Student: A methionine on one of the target's strands lies between two helices of the binder. What are these proteins?

Tutor: The target is the UPF0237 protein GT601_13760 from Acidaminobacter sp., possibly a single domain of it, and its partner is an 88-residue minibinder. None of these binders has been made or assayed, so all structures and binding effects are predictions.

Student: Here is the target sequence: MGAIQLKAVITVLGKDRPGIIAKIATALYEREVNIDDISQTIMQGLFTMVMIVDLGKLNTNIEELQAKMQEVENELGMQIRVKREEVFTAMHQI

And the starting binder: QSIKELLKELIKILIKKAGGKGRKLLKKIYKIINNDDDDDESSLSEYKSIFQKLVKEAAKAIKDDDDIDEDDRRIILLALIVLFPFLS

Modelled complex:
């Protein structure tokens, strides 16, 4: 039961610029979050990325991680969302 | 750049890559976003349901499209995941 909530999906959208992945990955590293998968594409200067992350060793809580990602969002001028993995299961994807 | 403008920009790119039913569904999503105003009201739950349905149907149509380039298929499906938190 409790383990079903151990994974999250981080989505990123915005104008491409240096440092996007570095800033996000650093924030995850500091919180002991493992990155299970990265899928990323730049389309006509528009940066898109999906990360699958494992929260099993998260040293804070998801609310703090979301708050940190909001800080990174503001710093980079990007749109970043952190949602639990089950939000996306109905997409049958990917 | 506002989130609404980013979403519209992304969807325009996907429409150019898609064909058939997938393209039609992406156009419907675009029209709903383009017609939305700044007032977020209690009726957003109805919009949320429509968006969820359209995004799911678009994903299925893109997966089932025999004519789409495989790289474009992957790109569109990734982008639909990126769109989902904003439209649901």
């Amino acid at each position: 039961m409790g383990a079903i909530q151990l994974k999250a999906v981080i989505t990123v959208l915005g104008k491409d610029r240096p440092g996007i992945i570095a800033k996000i990955a650093t924030a995850l590293y500091e919180r002991e979050v493992n990155i299970d998968d990265i899928s990323q594409t730049i389309m006509q200067g528009l940066f898109t990325m999906v990360m699958i992350v494992d929260l099993g060793k998260l040293n804070t809580n998801i609310e703090e991680l979301q708050a940190k990602m909001q800080e990174v969002e503001n710093e980079l001028g990007m749109q970043i969302r952190v949602k639990r993995e089950e939000v996306f299961t109905a997409m049958h994807q990917i | 750049q506002s989130i609404k403008e980013l979403l519209k920009e992304l969807i325009k790119i996907l429409i150019k890559k898609a064909g058939g039913k997938g393209r039609k569904l992406l156009k419907k999503i675009y029209k709903i976003i383009n017609n939305d105003d700044d007032d977020d009201e209690s009726s957003l739950s109805e919009y949320k349901s429509i968006f969820q349905k359209l995004v799911k149907e678009a994903a299925k149509a893109i997966k089932d499209d025999d004519d789409i380039d495989e790289d474009d298929r992957r790109i569109i499906l990734l982008a639909l995941i990126v769109l989902f938190p904003f439209l649901s």

How do they meet?

Tutor: That methionine is target M43. Binder helix 1 lies against it and target L13, L46 and Q79. Helix 4 crosses the target's strands at T11, S39, V50 and R81, while helix 3 reaches the target's helix around M91. Each design mutates the incumbent, the best binder so far.

Student: What happens with I75→M + I81→S?

Tutor: The pair is predicted to be damaging. Binder M75 keeps target M43 but lets go of T41, and the small serine only grazes target V50 and F88, where isoleucine was packed. Reduced nonpolar contact at either position could be responsible. The starting binder stays.

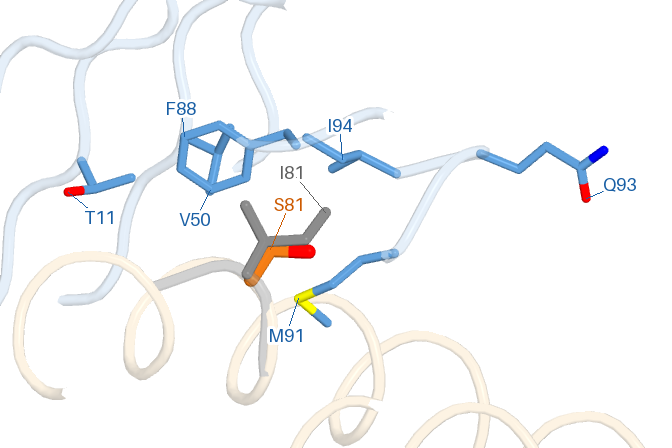
Binder I81→S near target V50, F88 and M91, with the old side chain gray, the new one orange and target residues blue. Dashes in these pictures mark polar contacts in a single prediction; the text follows the consensus of the predictions, so the two can differ.

Student: And I11→A + I81→K?

Tutor: This too is predicted to be damaging. Binder position 81 trades target V50 and F88 for M91 and I94. Binder position 11 has no lasting target contact before or after, though alanine might weaken the binder's own core. Neither mutation can be blamed separately.

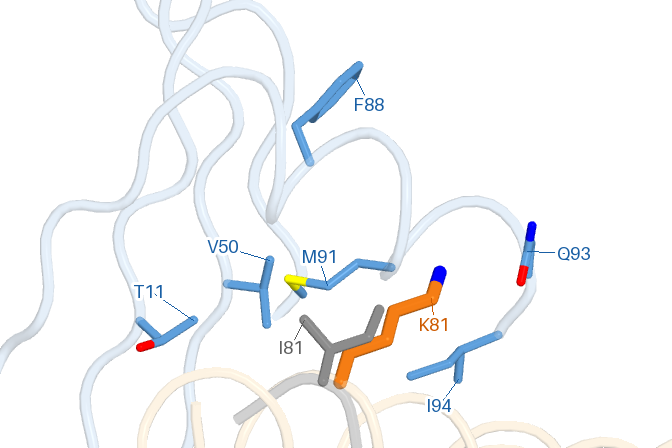
Binder I81→K with target V50, F88, M91 and I94.

Student: How does L78→Q + F86→D fare?

Tutor: It is predicted to be severely damaging. Binder L78 rests on target S39, Q40 and V50, and glutamine retains only S39. Aspartate gives up the phenylalanine's contacts with target L13, Q79 and R81. These polar replacements probably leave helix 4 poorly seated on the strands.

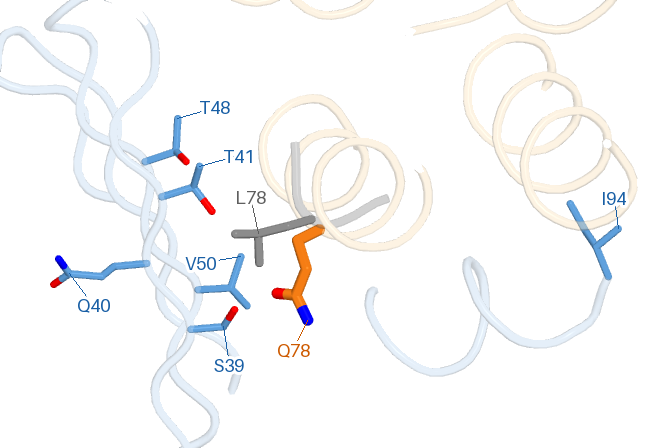
Binder L78→Q with target S39, Q40 and V50.

Student: What about I13→L + V82→Q?

Tutor: The combination is predicted to be very damaging. The binder's new leucine keeps target M43 and Q44 and adds L46. Binder Q82 hydrogen bonds to the backbone of target V12 and M49, but both it and binder L10 lose target L13. The bonds may not repay burying an amide in a nonpolar patch.

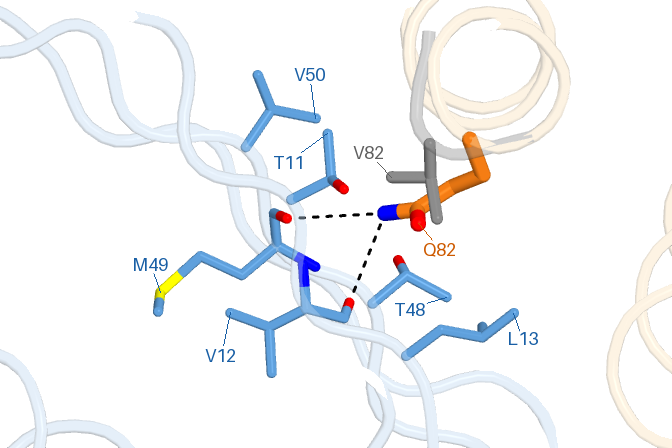
Binder V82→Q with target V12, L13 and M49.

Student: What does L14→I + P85→V do?

Tutor: It is predicted to be advantageous, and this design becomes the incumbent. Binder position 14 still only brushes target M43. Position 85 keeps target T11 and exchanges R81 and F88 for K83, while binder A59 gains target I94. Valine restores the backbone NH that proline lacks, which may steady helix 4, though its effect is not isolated.

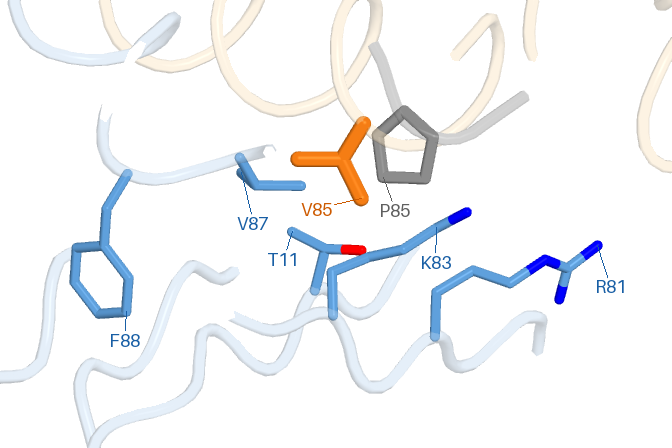
Binder P85→V with target T11, R81, K83 and F88.

Student: From there, L10→T + K56→L?

Tutor: That is predicted to be tolerated, with no clear change, so the incumbent stays. Threonine loosens binder position 10 from target L13, M43 and L46. Binder L56 drops the lysine's hydrogen bond to target Q93 but lies against Q93 and I94. A loss and a gain may cancel.

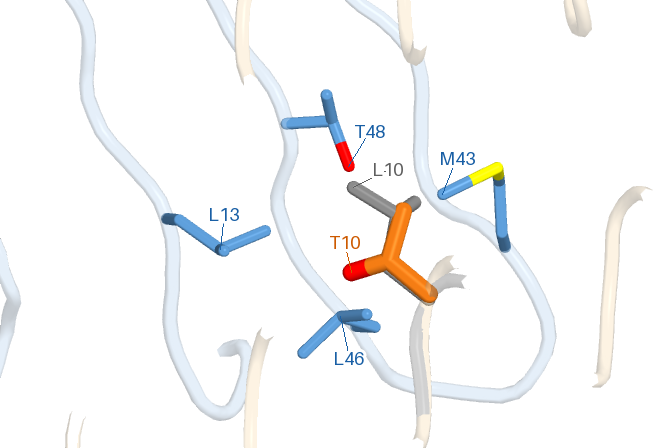
Binder L10→T with target L13, M43 and L46.

Student: And A59→E + K63→L?

Tutor: These are predicted to be tolerated, but are not kept. Both new side chains still meet target I94. The hydrogen bond from binder K63 to its backbone disappears, as do its contacts with binder I81 and F84, without evident cost.

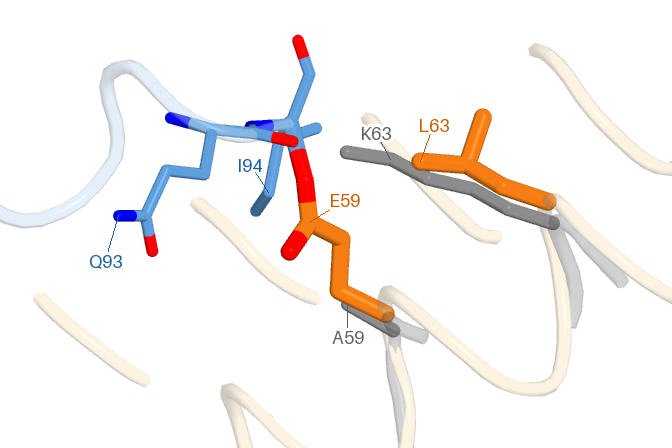
Binder A59→E + K63→L with target Q93 and I94.

Student: What comes of L10→I + V85→D?

Tutor: They are predicted to be damaging. Binder D85 keeps valine's partners, adding a hydrogen bond to target T11 and a salt bridge and backbone bond to K83. However, binder I10 loses target L13, and other helix 1 contacts slip. That loosening, or the cost of stripping water from aspartate, may outweigh the new bonds.

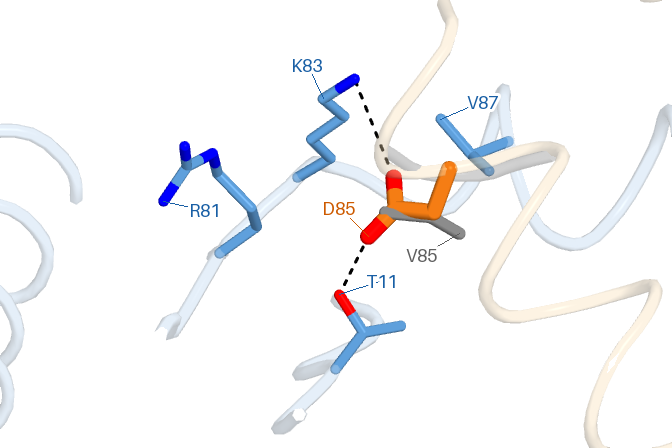
Binder V85→D with target T11 and K83.

Student: How about L7→I + L77→P + L78→F?

Tutor: The trio is predicted to be tolerated, leaving the incumbent in place. Binder F78 leaves target Q40 but spreads onto M43, T48 and M49. Binder position 7 loses a faint touch on target L13, and position 77 still skims I94. Proline may strain the helix enough to offset the ring's wider reach.

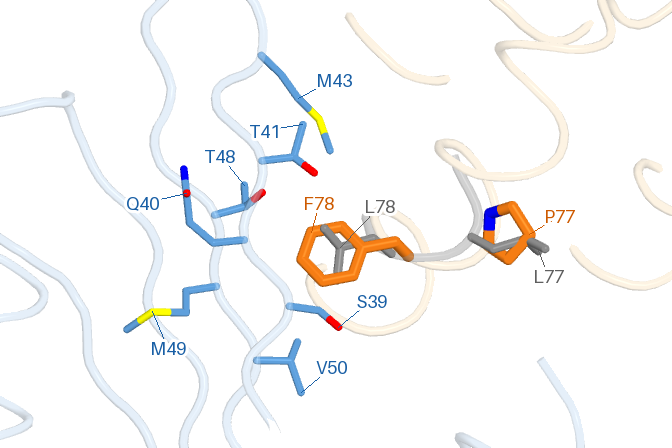
Binder L77→P + L78→F with target S39, M43, T48 and V50.

Student: And E9→R + K63→D + A79→E?

Tutor: Together they are predicted to be tolerated, without a gain worth keeping. Binder position 9 meets target L46 with either charge. Binder D63 loses target I94, while E79 reaches beyond alanine to rest on target M43 and hydrogen bond to T48, perhaps compensating.

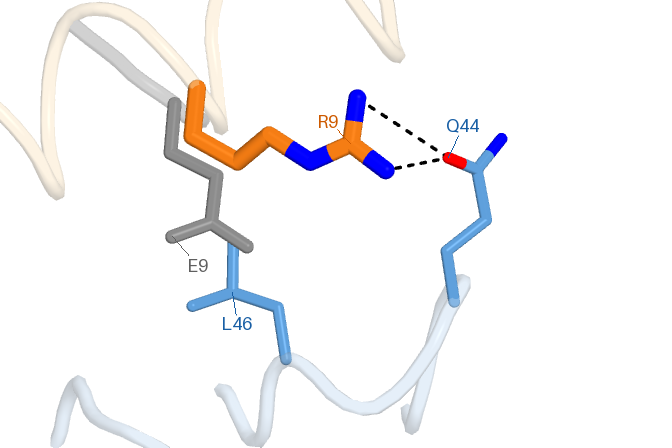
Binder E9→R with target Q44 and L46.

Student: What is the outcome of I13→E + K56→F + F86→Q?

Tutor: This set is predicted to be advantageous, and all three mutations enter the incumbent. Binder E13 keeps target M43 and Q44 but loses L46. Binder F56 replaces a hydrogen bond to target Q93 with packing across Q93 and I94. Binder Q86 leaves target L13, stays against R81, and hydrogen bonds to T11 and the Q79 backbone. An amide plausibly suits those polar partners, but the credit belongs to the set.

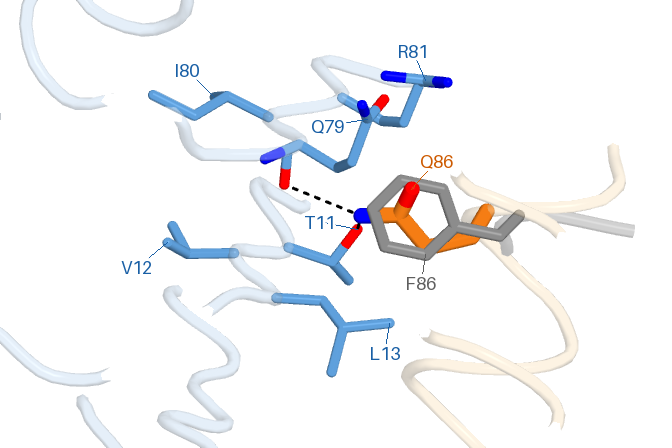
Binder F86→Q with target T11, L13, Q79 and R81.

Student: What about E9→Q + A79→G on that design?

Tutor: They are predicted to be tolerated, and the incumbent stands. Binder Q9 settles more closely on target L46 than glutamate does, while binder position 79 has no persistent contact either way. Both positions seem peripheral here.

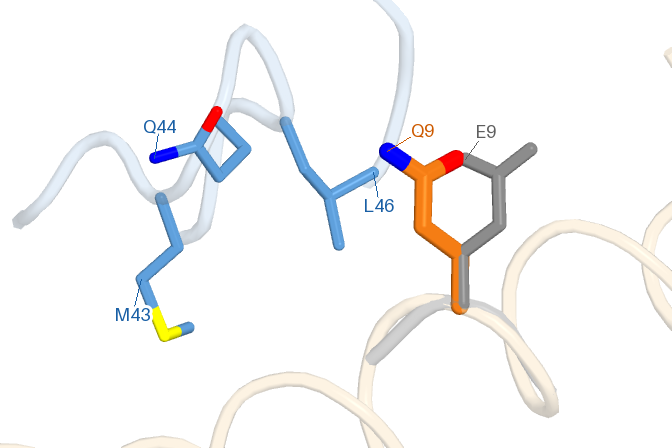
Binder E9→Q with target M43, Q44 and L46.

Student: And L80→M + Q86→M + S88→K?

Tutor: This combination is predicted to be damaging. Binder M86 spreads onto target V12 and L13 but cannot reproduce glutamine's hydrogen bonds. Binder K88 loses the backbone bond to target K83 and most contact with V87, while position 80 still grazes target I94. Extra packing apparently fails to replace the polar links.

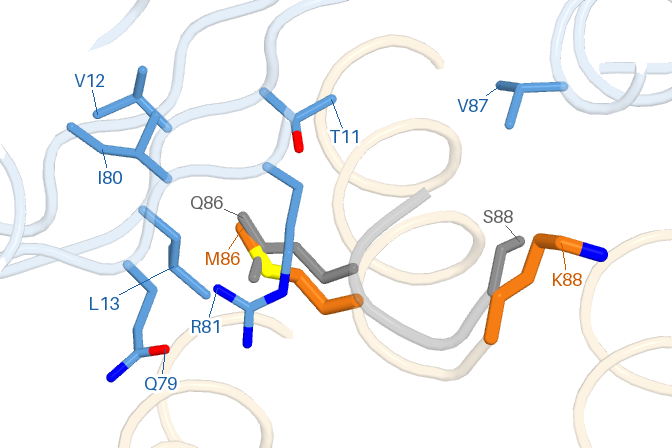
Binder Q86→M + S88→K with target T11, L13, Q79 and V87.

Student: How does Q1→E + D64→K + I81→K compare?

Tutor: It is predicted to be tolerated, though not adopted. Binder position 1 remains at the fringe of target Q79, and position 64 stays off the interface. Binder K81 loses target V50 but keeps M91 and I94, presumably through its hydrocarbon stem. The earlier setback with this lysine may therefore reflect I11→A or the different background.

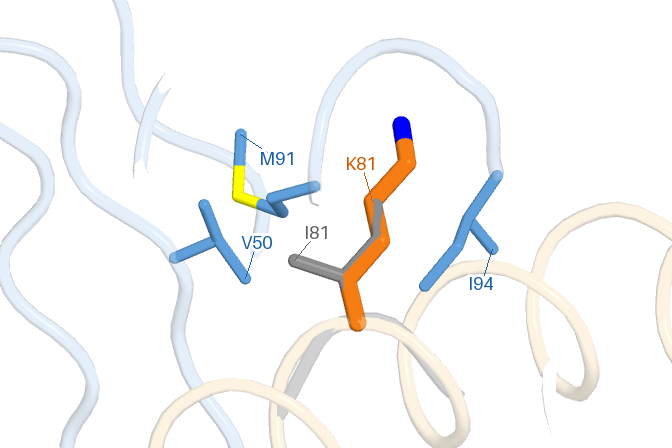
Binder I81→K with target V50, M91 and I94.

Student: What follows from L7→Y + V85→M + Q86→R?

Tutor: The change is predicted to be damaging. Binder Y7 adds target Q79 to its L13 contact, and binder M85 adds target R81 and V87. But binder R86 loses all of glutamine's steady contacts, possibly repelled by target R81. Again, the missing hydrogen bonds are a plausible cause.

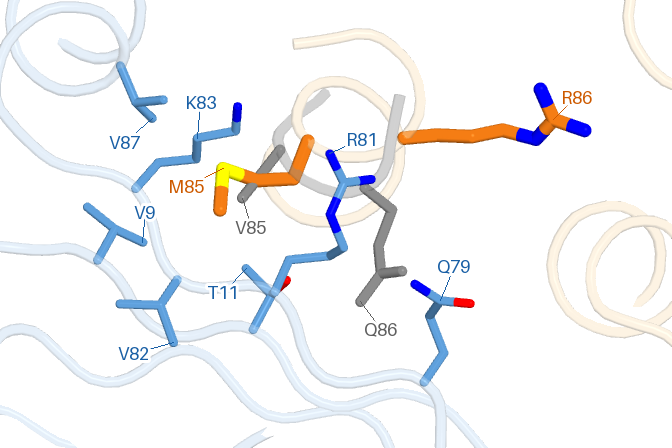
Binder V85→M + Q86→R with target T11, Q79, R81 and V87.

Student: And Q1→E + A59→G + K63→S?

Tutor: These are predicted to be damaging. Binder position 1 changes little, but the shortened G59 and S63 hardly reach target I94, and the lysine's bonds to the Q93 and I94 backbone vanish. Binder V55, I81 and F84 also lose I94, suggesting that the whole cradle around the target's tail loosens.

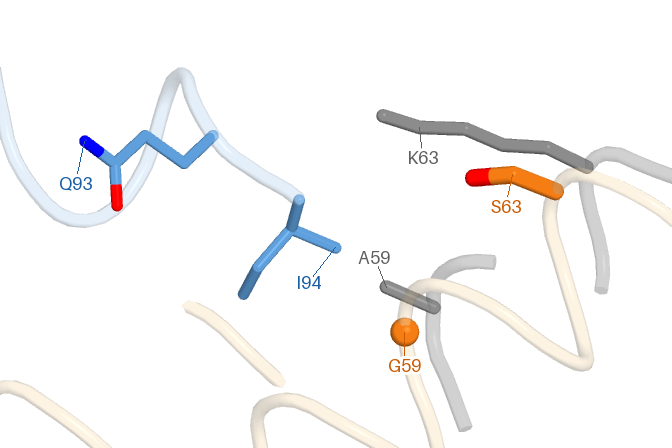
Binder A59→G + K63→S with target Q93 and I94.

Student: What if E9→Q + I81→K are combined?

Tutor: The pair is predicted to be tolerated, with no change of incumbent. As before, binder Q9 moves against target L46, and binder K81 gives up target V50 while holding M91 and I94. That V50 contact looks dispensable in this background.

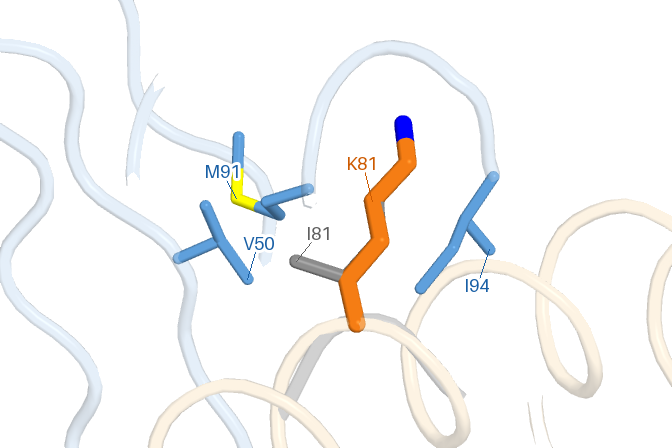
Binder I81→K beside target V50, M91 and I94.

Student: And I3→F + K17→Q + K63→L?

Tutor: They are predicted to be severely damaging. Binder F3 keeps target Q79, Q17 loses a slight touch on target M43, and L63 abandons target Q93 and I94. Binder L7 and I14 also lose target L13 and M43, so the ring may displace helix 1. Since K63→L is tolerated in an earlier design, the contacts do not single out a cause.

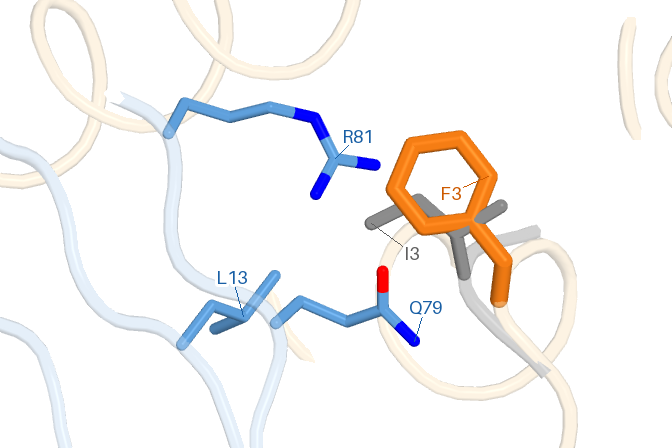
Binder I3→F with target L13, Q79 and R81.

Student: Which design is best overall?

Tutor: The one carrying L14→I + P85→V and I13→E + K56→F + F86→Q. Together these are predicted to be highly advantageous over the start, and the interface is modelled with confidence.

Its sequence is: QSIKELLKELIKEIIKKAGGKGRKLLKKIYKIINNDDDDDESSLSEYKSIFQKLVFEAAKAIKDDDDIDEDDRRIILLALIVLFVQLS

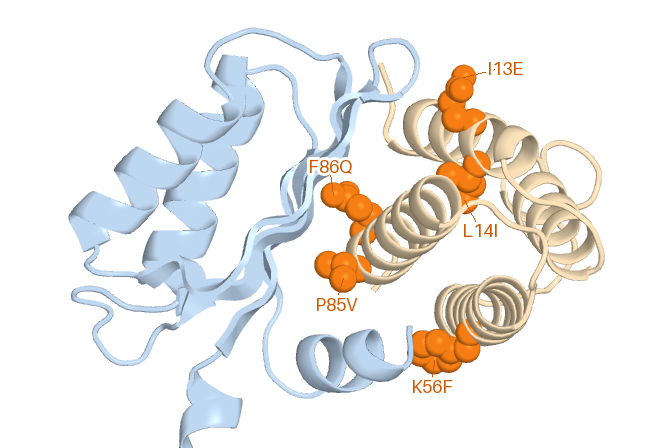
The whole final complex, with the target pale blue, the binder pale orange and side chains that differ from the start as orange spheres.

Student: So what does this target want from a binder?

Tutor: Every design combines mutations, so preferences at single positions are inferences. The predictions favor a nonpolar face on binder helix 4: leucine or perhaps phenylalanine at 78 against target S39 and V50, valine at 82 over target T11 and L13, and valine at 85 by target V9 and K83. Beyond that face they favor neutral hydrogen bonding, from binder Q86 to target T11 and Q79, and from binder S88 to K83 through a backbone bond.

They also favor enclosing target I94 with binder V55, F56, A59, I81 and F84, while K63 reaches the tail's backbone. On helix 1, they favor keeping the aliphatic I3, L7 and L10 around target Q79 and L13. Binder positions 9 and 79 accept varied side chains, and 81 accepts lysine in the best design.

The predictions disfavor glutamine at binder 78 or 82, aspartate at 85, either charge or methionine at 86, and shrinking 59 and 63 together. A new bond or a wider contact often fails to help when existing interactions are lost alongside it.